# A nanobody against a Gottesmanbacteria plasmid stabilization protein

The target is a plasmid stabilization system protein from Candidatus Gottesmanbacteria, or possibly one domain of it.

Target sequence: MPLILPIGKKIHKQIKKYSLQKKFDKQTKLLILNPNHSSLNLEILEPKHRCVYSFRLDRKFRALCLFDIQKQTIEIIKITVHYQ

The binder is a nanobody with this starting sequence: QVQLVESGGGSVQAGGSLRLSCAASGSTLSTYVVGWFRQAPGKEREGVAALLGRYGVPYYADSVKGRFTVSLDNAKNTVYLQMNSLKPEDTALYYCAAADDDIIDLLNPEKYAYWGQGTQVTVSA

Folding the sequences together gives this model.
């Protein structure tokens, strides 16, 4: 099972600002335990060789992450809105 | 703190391609979110594409996904918008913009602090 790296200061600030902590905890647990779970909507972003993925936090928000296959780690790099 | 200058606009027939450039000075674009926006006559400015400069990760509006590509050349401190398979509805004044990398609504022009002057793209049927 991959390890989620410590959450960066800017990401933690965004999670707090938008009251996403519960949804973030739930979805990151699913990301580790069942990445095919439909509520995640896990998608690889182009260019695929960079190993950047997007997954749903809720109806409005998504998180972007980097998978490091060699180290078996996941870095959360950005919180974004799903669309306008 | 960052100055942006667009270039590369012009007229093209439908199905054609254009590449827009956004050259930056004053600060390194790799520390910003860089966005491309467009405004057609009588319409509001809308987000087209964005790039997370630090990670090189692009984001696209649905209307251009698969046709447009955003990229950053760090050595030249320049962001590009490659526009392929152009349609008449892509006709607009195109702007480059930059924002602090803590914004989350990447295609919302109201979140961007620095703007270029705009370059016109015209696509004829």
């Amino acid at each position: 099972m991959p390890l989620i790296l410590p959450i960066g200061k800017k990401i933690h600030k965004q999670i707090k600002k938008y009251s996403l902590q519960k949804k973030f905890d739930k979805q990151t647990k699913l990301l580790i335990l069942n990445p095919n779970h439909s509520s995640l909507n896990l998608e690889i972003l182009e260019p695929k060789h960079r190993c950047v993925y997007s997954f749903r936090l809720d109806r409005k928000f998504r998180a972007l992450c980097l998978f490091d296959i060699q180290k078996q780690t996941i870095e959360i790099i950005k919180i974004t809105v799903h669309y306008q | 703190q960052v100055q942006l200058v667009e270039s590369g606009g012009g007229s093209v027939q439908a199905g054609g391609s254009l590449r827009l450039s956004c050259a930056a000075s004053g600060s390194t674009l790799s520390t910003y979110v860089v966005g491309w926006f467009r405004q057609a006559p009588g319409k509001e400015r809308e987000g087209v594409a964005a790039l997370l400069g630090r990670y090189g990760v692009p984001y696209y509006a649905d209307s251009v996904k698969g046709r447009f590509t955003v990229s950053l050349d760090n050595a030249k401190n320049t962001v590009y918008l490659q526009m392929n398979s152009l349609k008449p509805e892509d006709t607009a004044l195109y702007y480059c913009a930059a924002a602090d990398d803590d914004i989350i609504d990447l295609l919302n022009p109201e979140k961007y602090a620095y703007w270029g002057q705009g370059t016109q793209v015209t696509v004829s049927a």

Residues are numbered sequentially along each chain, not by an antibody scheme. The target's site includes a helix bearing K10, Q14 and Y18, a strand from I77 to T80 that runs into the V81–Y83 tail, and a patch around L45, R50 and V52. The nanobody initially meets it with CDR2 and CDR3.

The structures and outcomes described here are all computed, and none has been measured. Each trial makes its swaps in the baseline, the best design up to that point.

## The CDR3 center and the outlying loops

Trial 1 makes the CDR3 swaps D102->Q and I104->E, and ranks worse. In the baseline, D102 forms a backbone hydrogen bond to target Q14. I104 rests against target Q14, Y18, F61 and I79 through V81, and pairs backbones with V81. The variant cannot be placed reliably, so its contacts are unknown, though putting a charge in those partly nonpolar surroundings may be costly. Neither swap is kept.

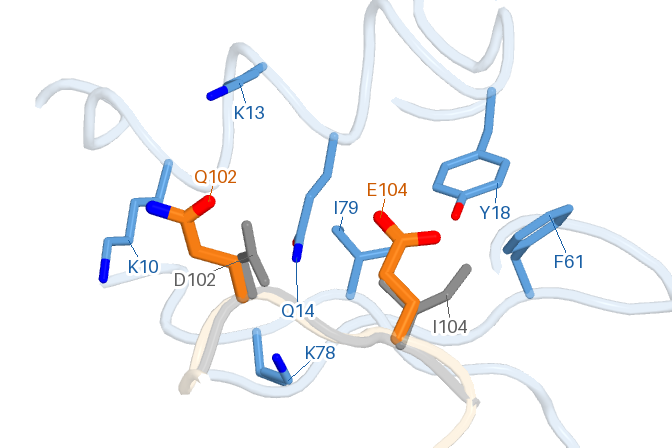
I104->E and D102->Q overlaid on the earlier pose near target K10, Q14, Y18 and F61, with old side chains gray, new ones orange and target residues blue. Dashes in these pictures mark polar contacts in a single prediction; a bond that most other predictions lack is treated as absent in the text.

Trial 2 combines T28->A and T31->E in CDR1 with R54->K in CDR2, and is predicted to be harmless. None of these positions touches the target consistently before or after, which probably explains the indifference. The baseline stands.

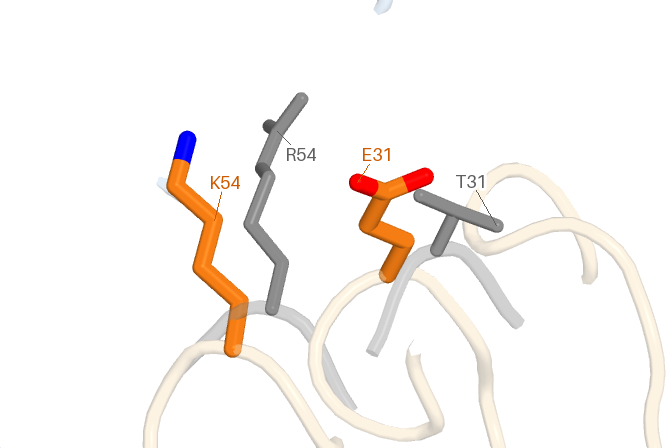
R54->K and T31->E, with no target residue near enough to draw.

## The target's strand and tail

In trial 3, P58->H in CDR2 joins I104->T and L106->D in CDR3, and the variant comes out ahead in the prediction. P58 only grazes target E46, whereas H58 pairs backbones with it and lies against E46 and P47. T104 gives up the contact with target F61, but hydrogen-bonds to Y18 and keeps the V81 pairing. Where L106 hardly reached the target, D106 forms a salt bridge with K78 and a backbone hydrogen bond to H82. Each swap plausibly contributes, and all three enter the baseline.

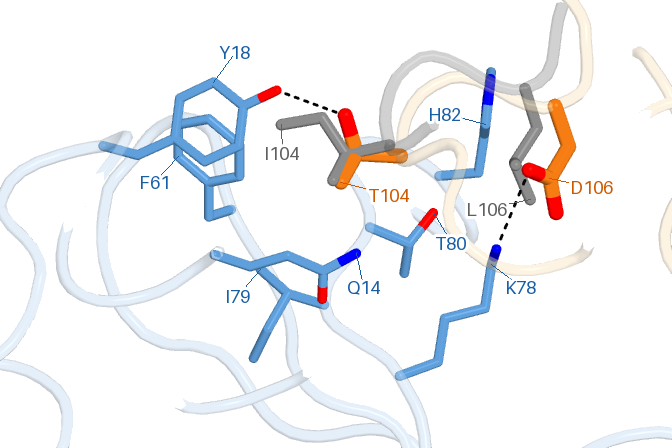
I104->T and L106->D among target Y18, K78, I79, T80 and H82.

Trial 4 introduces Y55->H and Y59->H in CDR2 and L107->W in CDR3, and ranks about level with the baseline. H55 still leans on target I77 but lacks the tyrosine's backbone hydrogen bond to R50. Position 59 shifts from target H82 to Y83, and W107 loses the leucine's hold on H82. These lost contacts appear dispensable in this design. The swaps are not adopted.

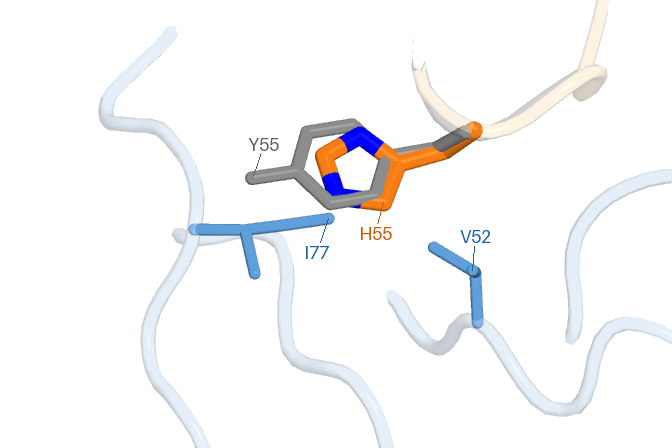
Y55->H beside target V52 and I77.

Trial 5, with Y55->N, D101->Y and D102->S, is predicted to destabilize the complex greatly. The original residues engage target I77 and R50 (Y55), K10 (D101, by a salt bridge) and Q14 (D102). No dependable pose emerges for the variant. Losing a ring against I77 and two acids near a lysine-rich helix could both matter, and the baseline is retained.

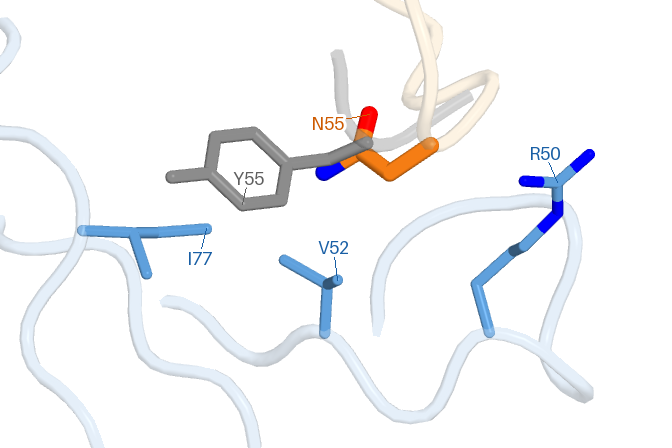
Y55->N overlaid on the earlier pose near target R50, V52 and I77.

## The target's helix

Trial 6 applies H58->P, D102->Q and T104->E, and is expected to enhance affinity substantially. The restored proline gives up the backbone pairing with target E46. Q102 keeps the bond to Q14, and its longer side chain also lies along K10 and hydrogen-bonds to the backbone of I77, linking the target's helix and strand. E104 preserves the threonine's bonds to target Y18, T80 and V81 and reaches F61. Binder D100 gains a salt bridge with K10, although binder K111 now sits near the like-charged K17. This becomes the baseline.

The design differs from the trial 1 variant only in having D106 instead of L106. That isolates the aspartate's value alongside Q102 and E104, and suggests that its bridge to target K78 holds the loop where those two can be useful.

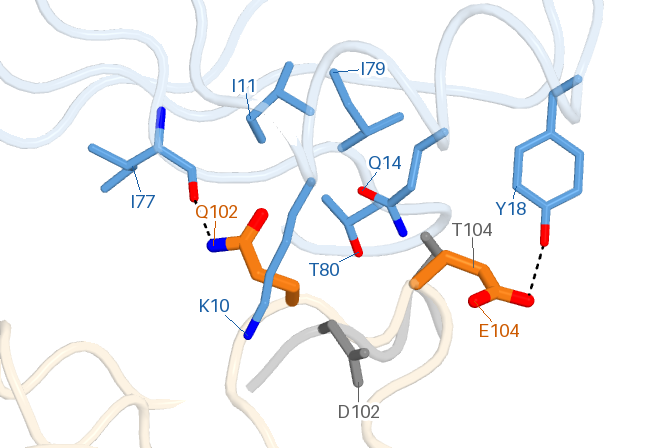
T104->E and D102->Q with target K10, Q14, Y18, I77 and T80.

## Where CDR2 meets the target

Trial 7 pairs T28->A with Y59->L, and is predicted to be helpful. Position 28 stays clear of the target, while L59 packs against target H82 and Y83 just as the tyrosine did. A compact aliphatic side chain may fit these rings better, but the unchanged contacts do not explain the gain. Both swaps are carried forward.

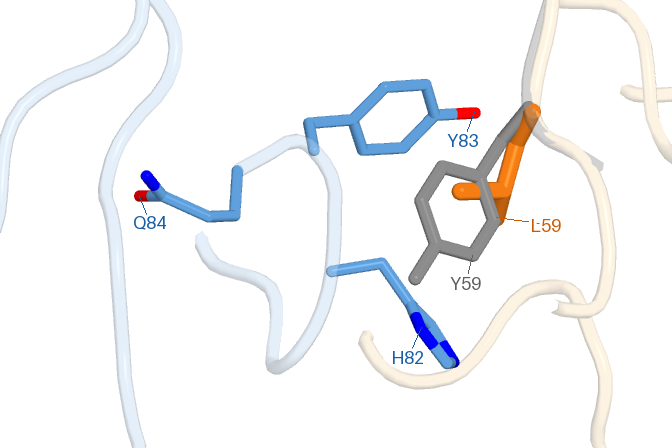
Y59->L next to target H82, Y83 and Q84.

With T31->E, Y55->W and V57->I, trial 8 leaves the predicted affinity essentially unchanged. E31 makes no lasting contact. W55 keeps target I77 but loses V52, and I57 adds R50 to the valine's partners, L45, V52 and Y83. Binder R54 loses its backbone hydrogen bond to R50. The patch seems to tolerate these larger hydrophobic residues without rewarding them, so the baseline remains.

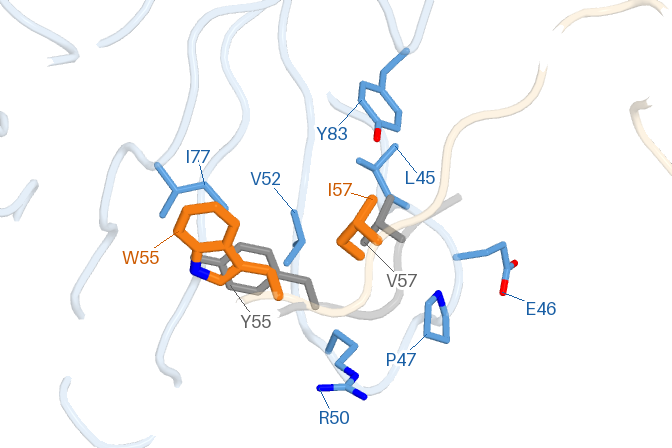
V57->I and Y55->W near target L45, R50, V52, I77 and Y83.

## The acidic stretch of CDR3 and its CDR2 neighbors

Trial 9 makes E104->D and D105->Y, and ranks much worse. In the baseline, E104 hydrogen-bonds to target Y18, while D105 lies against V81 and H82 and hydrogen-bonds to the histidine. The variant's placement is uncertain. A shorter acid at 104 or a bulky ring at 105 might disturb the loop's fit, and both are discarded.

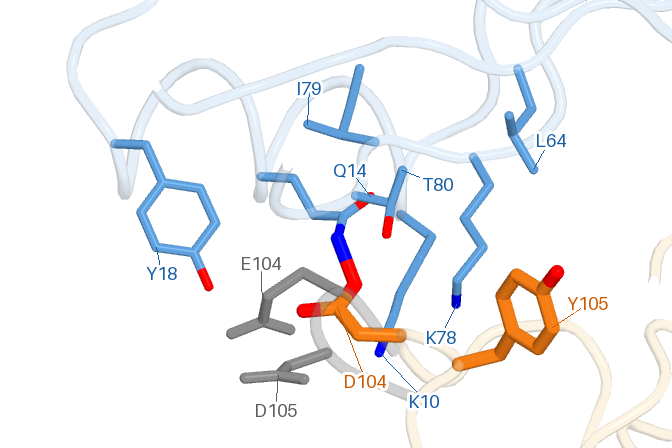
E104->D and D105->Y with target Q14, Y18, K78, I79 and T80.

V57->L, D105->L and L107->I make up trial 10, which is expected to reduce affinity sharply. V57 had been resting on target L45, V52 and Y83, and both D105 and L107 on H82. No trustworthy pose is found. Leucine cannot supply the aspartate's side-chain hydrogen bond, which is one possible cause, but the two changes in branching could also be responsible. The baseline holds.

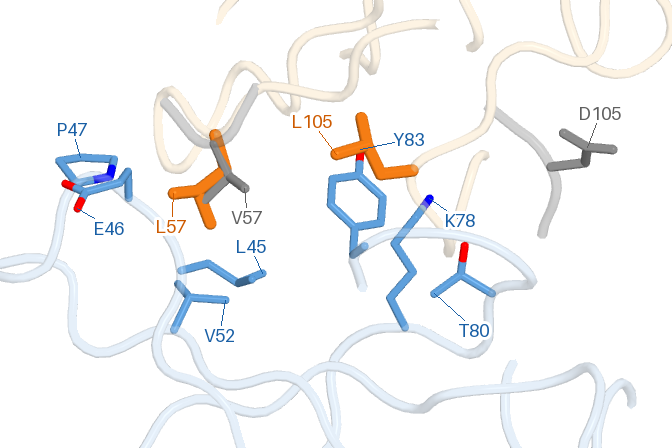
V57->L and D105->L overlaid on the earlier pose near target L45, V52, T80 and Y83.

Trial 11 tries L59->F and I103->V, and comes out far behind in the prediction. F59 keeps target H82 and Y83 and adds K78, while V103 retains the isoleucine's backbone hydrogen bond to K78. Elsewhere some contacts form, but binder L52, R54 and Y55 lose target Y83, R50 and V52, respectively. The larger ring may displace CDR2, though the contacts hardly account for so large a drop. Neither swap survives.

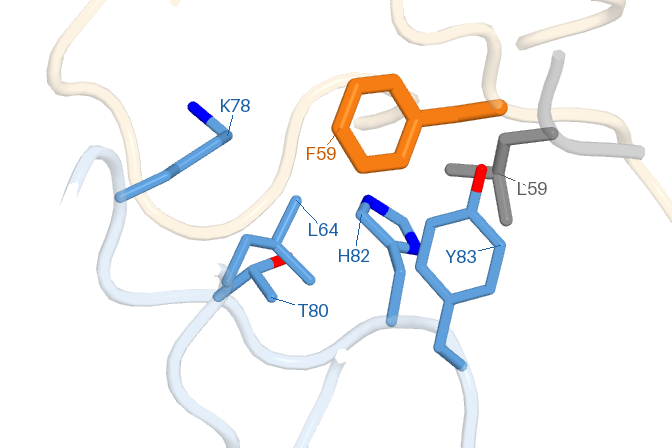
L59->F among target K78, T80, H82 and Y83.

Trial 12 restores two starting residues through E104->I and D106->L, and is predicted to be very harmful. The swaps remove the side chains that hydrogen-bond to target Y18 and Y83 and form the salt bridge with K78, and the variant has no well-defined pose. As in trial 1, Q102 fares poorly with L106, which fits the idea that D106 anchors the loop. The acids stay.

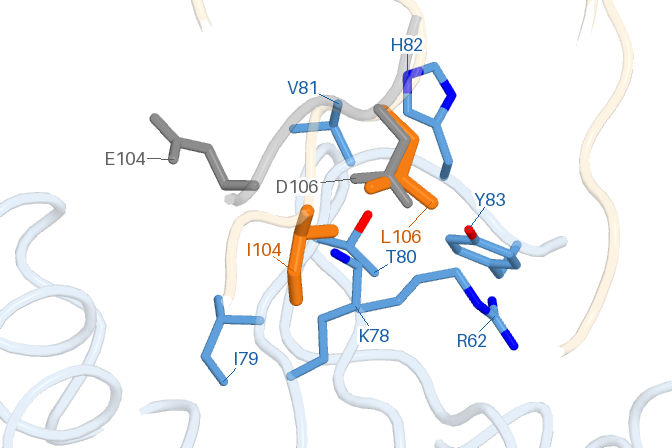
E104->I and D106->L overlaid on the earlier pose near target K78, I79, T80, H82 and Y83.

Trial 13 brings together G56->F in CDR2, Q102->D and E104->L, and is predicted to destabilize the complex severely. G56 only skims target E46 and P47, whereas F56 engages R50, but CDR2 loses the same contacts as in trial 11. D102 keeps the bond to target Q14 without reaching K10 or I77. L104 preserves the backbone bonds and packs against target Q14, Y18, F61 and I79, yet cannot hydrogen-bond to Y18. The extra packing seems not to repay these losses, and the variant is set aside.

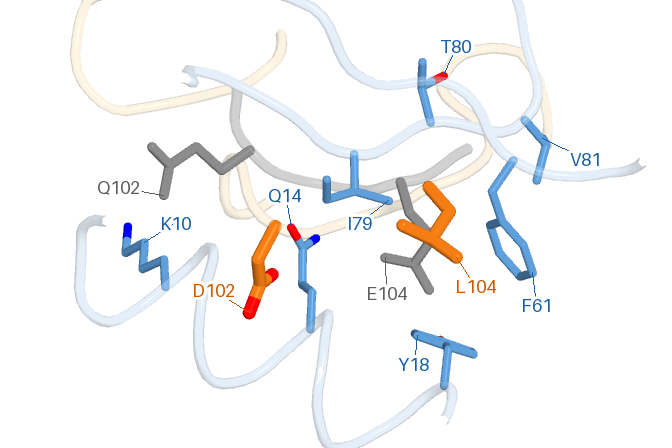
E104->L and Q102->D with target K10, Q14, Y18, F61 and I79.

Trial 14, carrying G56->N, L59->Y and E104->D, ranks far worse. N56 only brushes the target, Y59 has the leucine's partners, and D104 reproduces the glutamate's contacts, including the bond to Y18. Binder L52 and D106 no longer pack against target Y83, and R54 loses its bond to R50. These modest differences explain little, though glycine's backbone freedom or glutamate's length may matter. The baseline is unchanged.

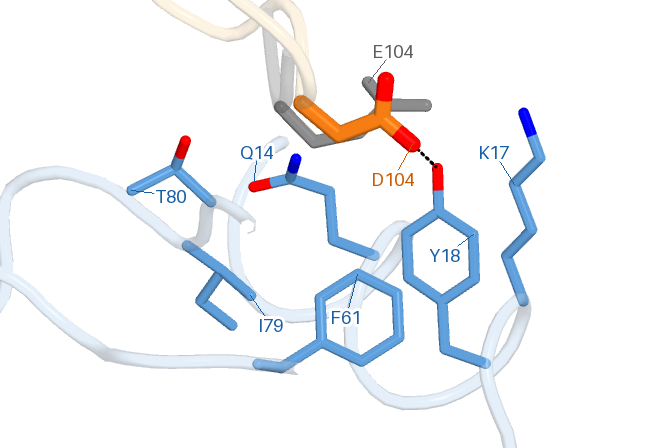
E104->D near target Q14, K17, Y18, F61 and I79.

In trial 15, Y55->N, V57->A and D101->P are expected to reduce affinity greatly. Y55 and V57 together cover target L45, V52, I77 and Y83, and the backbone of D101 hydrogen-bonds to K78. The prediction settles on no clear pose. Smaller CDR2 side chains would probably expose that hydrophobic surface, and proline could distort CDR3. None is kept.

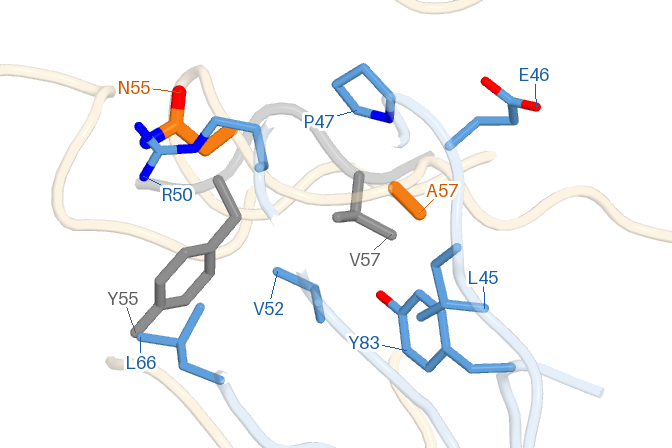
Y55->N and V57->A overlaid on the earlier pose near target L45, V52, L66 and Y83.

Trial 16 combines L59->E, E104->D and D106->G, and comes out well behind in the prediction. It puts a charge where leucine met target H82 and Y83, shortens the partner of Y18, and deletes the side chain that bridges to K78. The variant cannot be positioned with confidence, so the causes remain unresolved and the baseline stays.

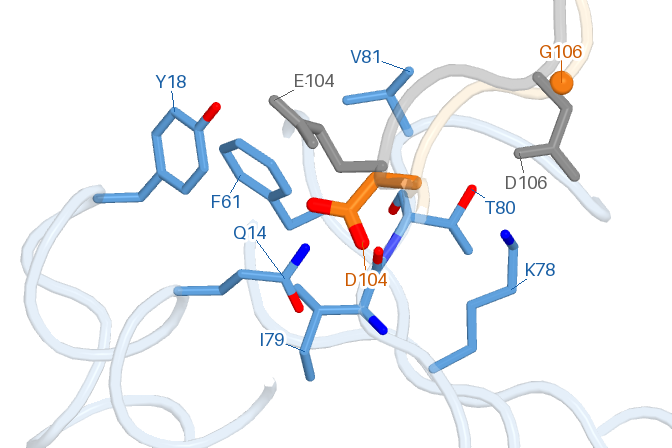
E104->D and D106->G overlaid on the earlier pose near target Y18, K78, T80 and V81.

## The whole interface

The best design is the one from trial 7, which differs from the start by T28->A, Y59->L, D102->Q, I104->E and L106->D. It ranks far better than the starting nanobody, and its interface is predicted with confidence.

Final sequence: QVQLVESGGGSVQAGGSLRLSCAASGSALSTYVVGWFRQAPGKEREGVAALLGRYGVPLYADSVKGRFTVSLDNAKNTVYLQMNSLKPEDTALYYCAAADDQIEDDLNPEKYAYWGQGTQVTVSA

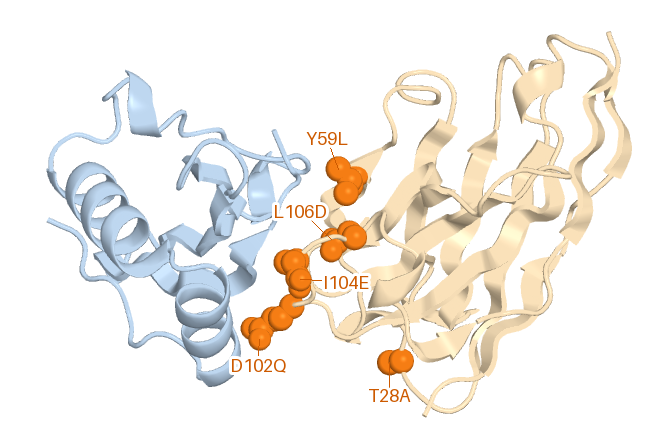
The final complex, with the target pale blue, the binder pale orange and the side chains that differ from the start as orange spheres.

The predictions favor a polar, acidic CDR3 laid along the target's strand, with binder 104 pairing backbones with V81. The clearest preference is for aspartate at binder 106, opposite target K78 and Y83. With it present, the favored combination is glutamine at 102, spanning target K10 and I77, and glutamate at 104, hydrogen-bonded to Y18. Aspartates at binder 100 and 105 address target K10 and H82.

In CDR2, the predictions favor hydrophobic coverage: a ring at binder 55 against target I77, valine or isoleucine at 57 against L45, V52 and Y83, and leucine at 59 against H82 and Y83. The CDR1 positions tried appear to matter little.

The changes to avoid are less certain, because each was made alongside others. The predictions disfavor variants that remove the acid at binder 105 or 106, replace E104 with aspartate or a hydrophobic residue, put asparagine at 55, enlarge L59 to phenylalanine or tyrosine, or replace G56 or D101.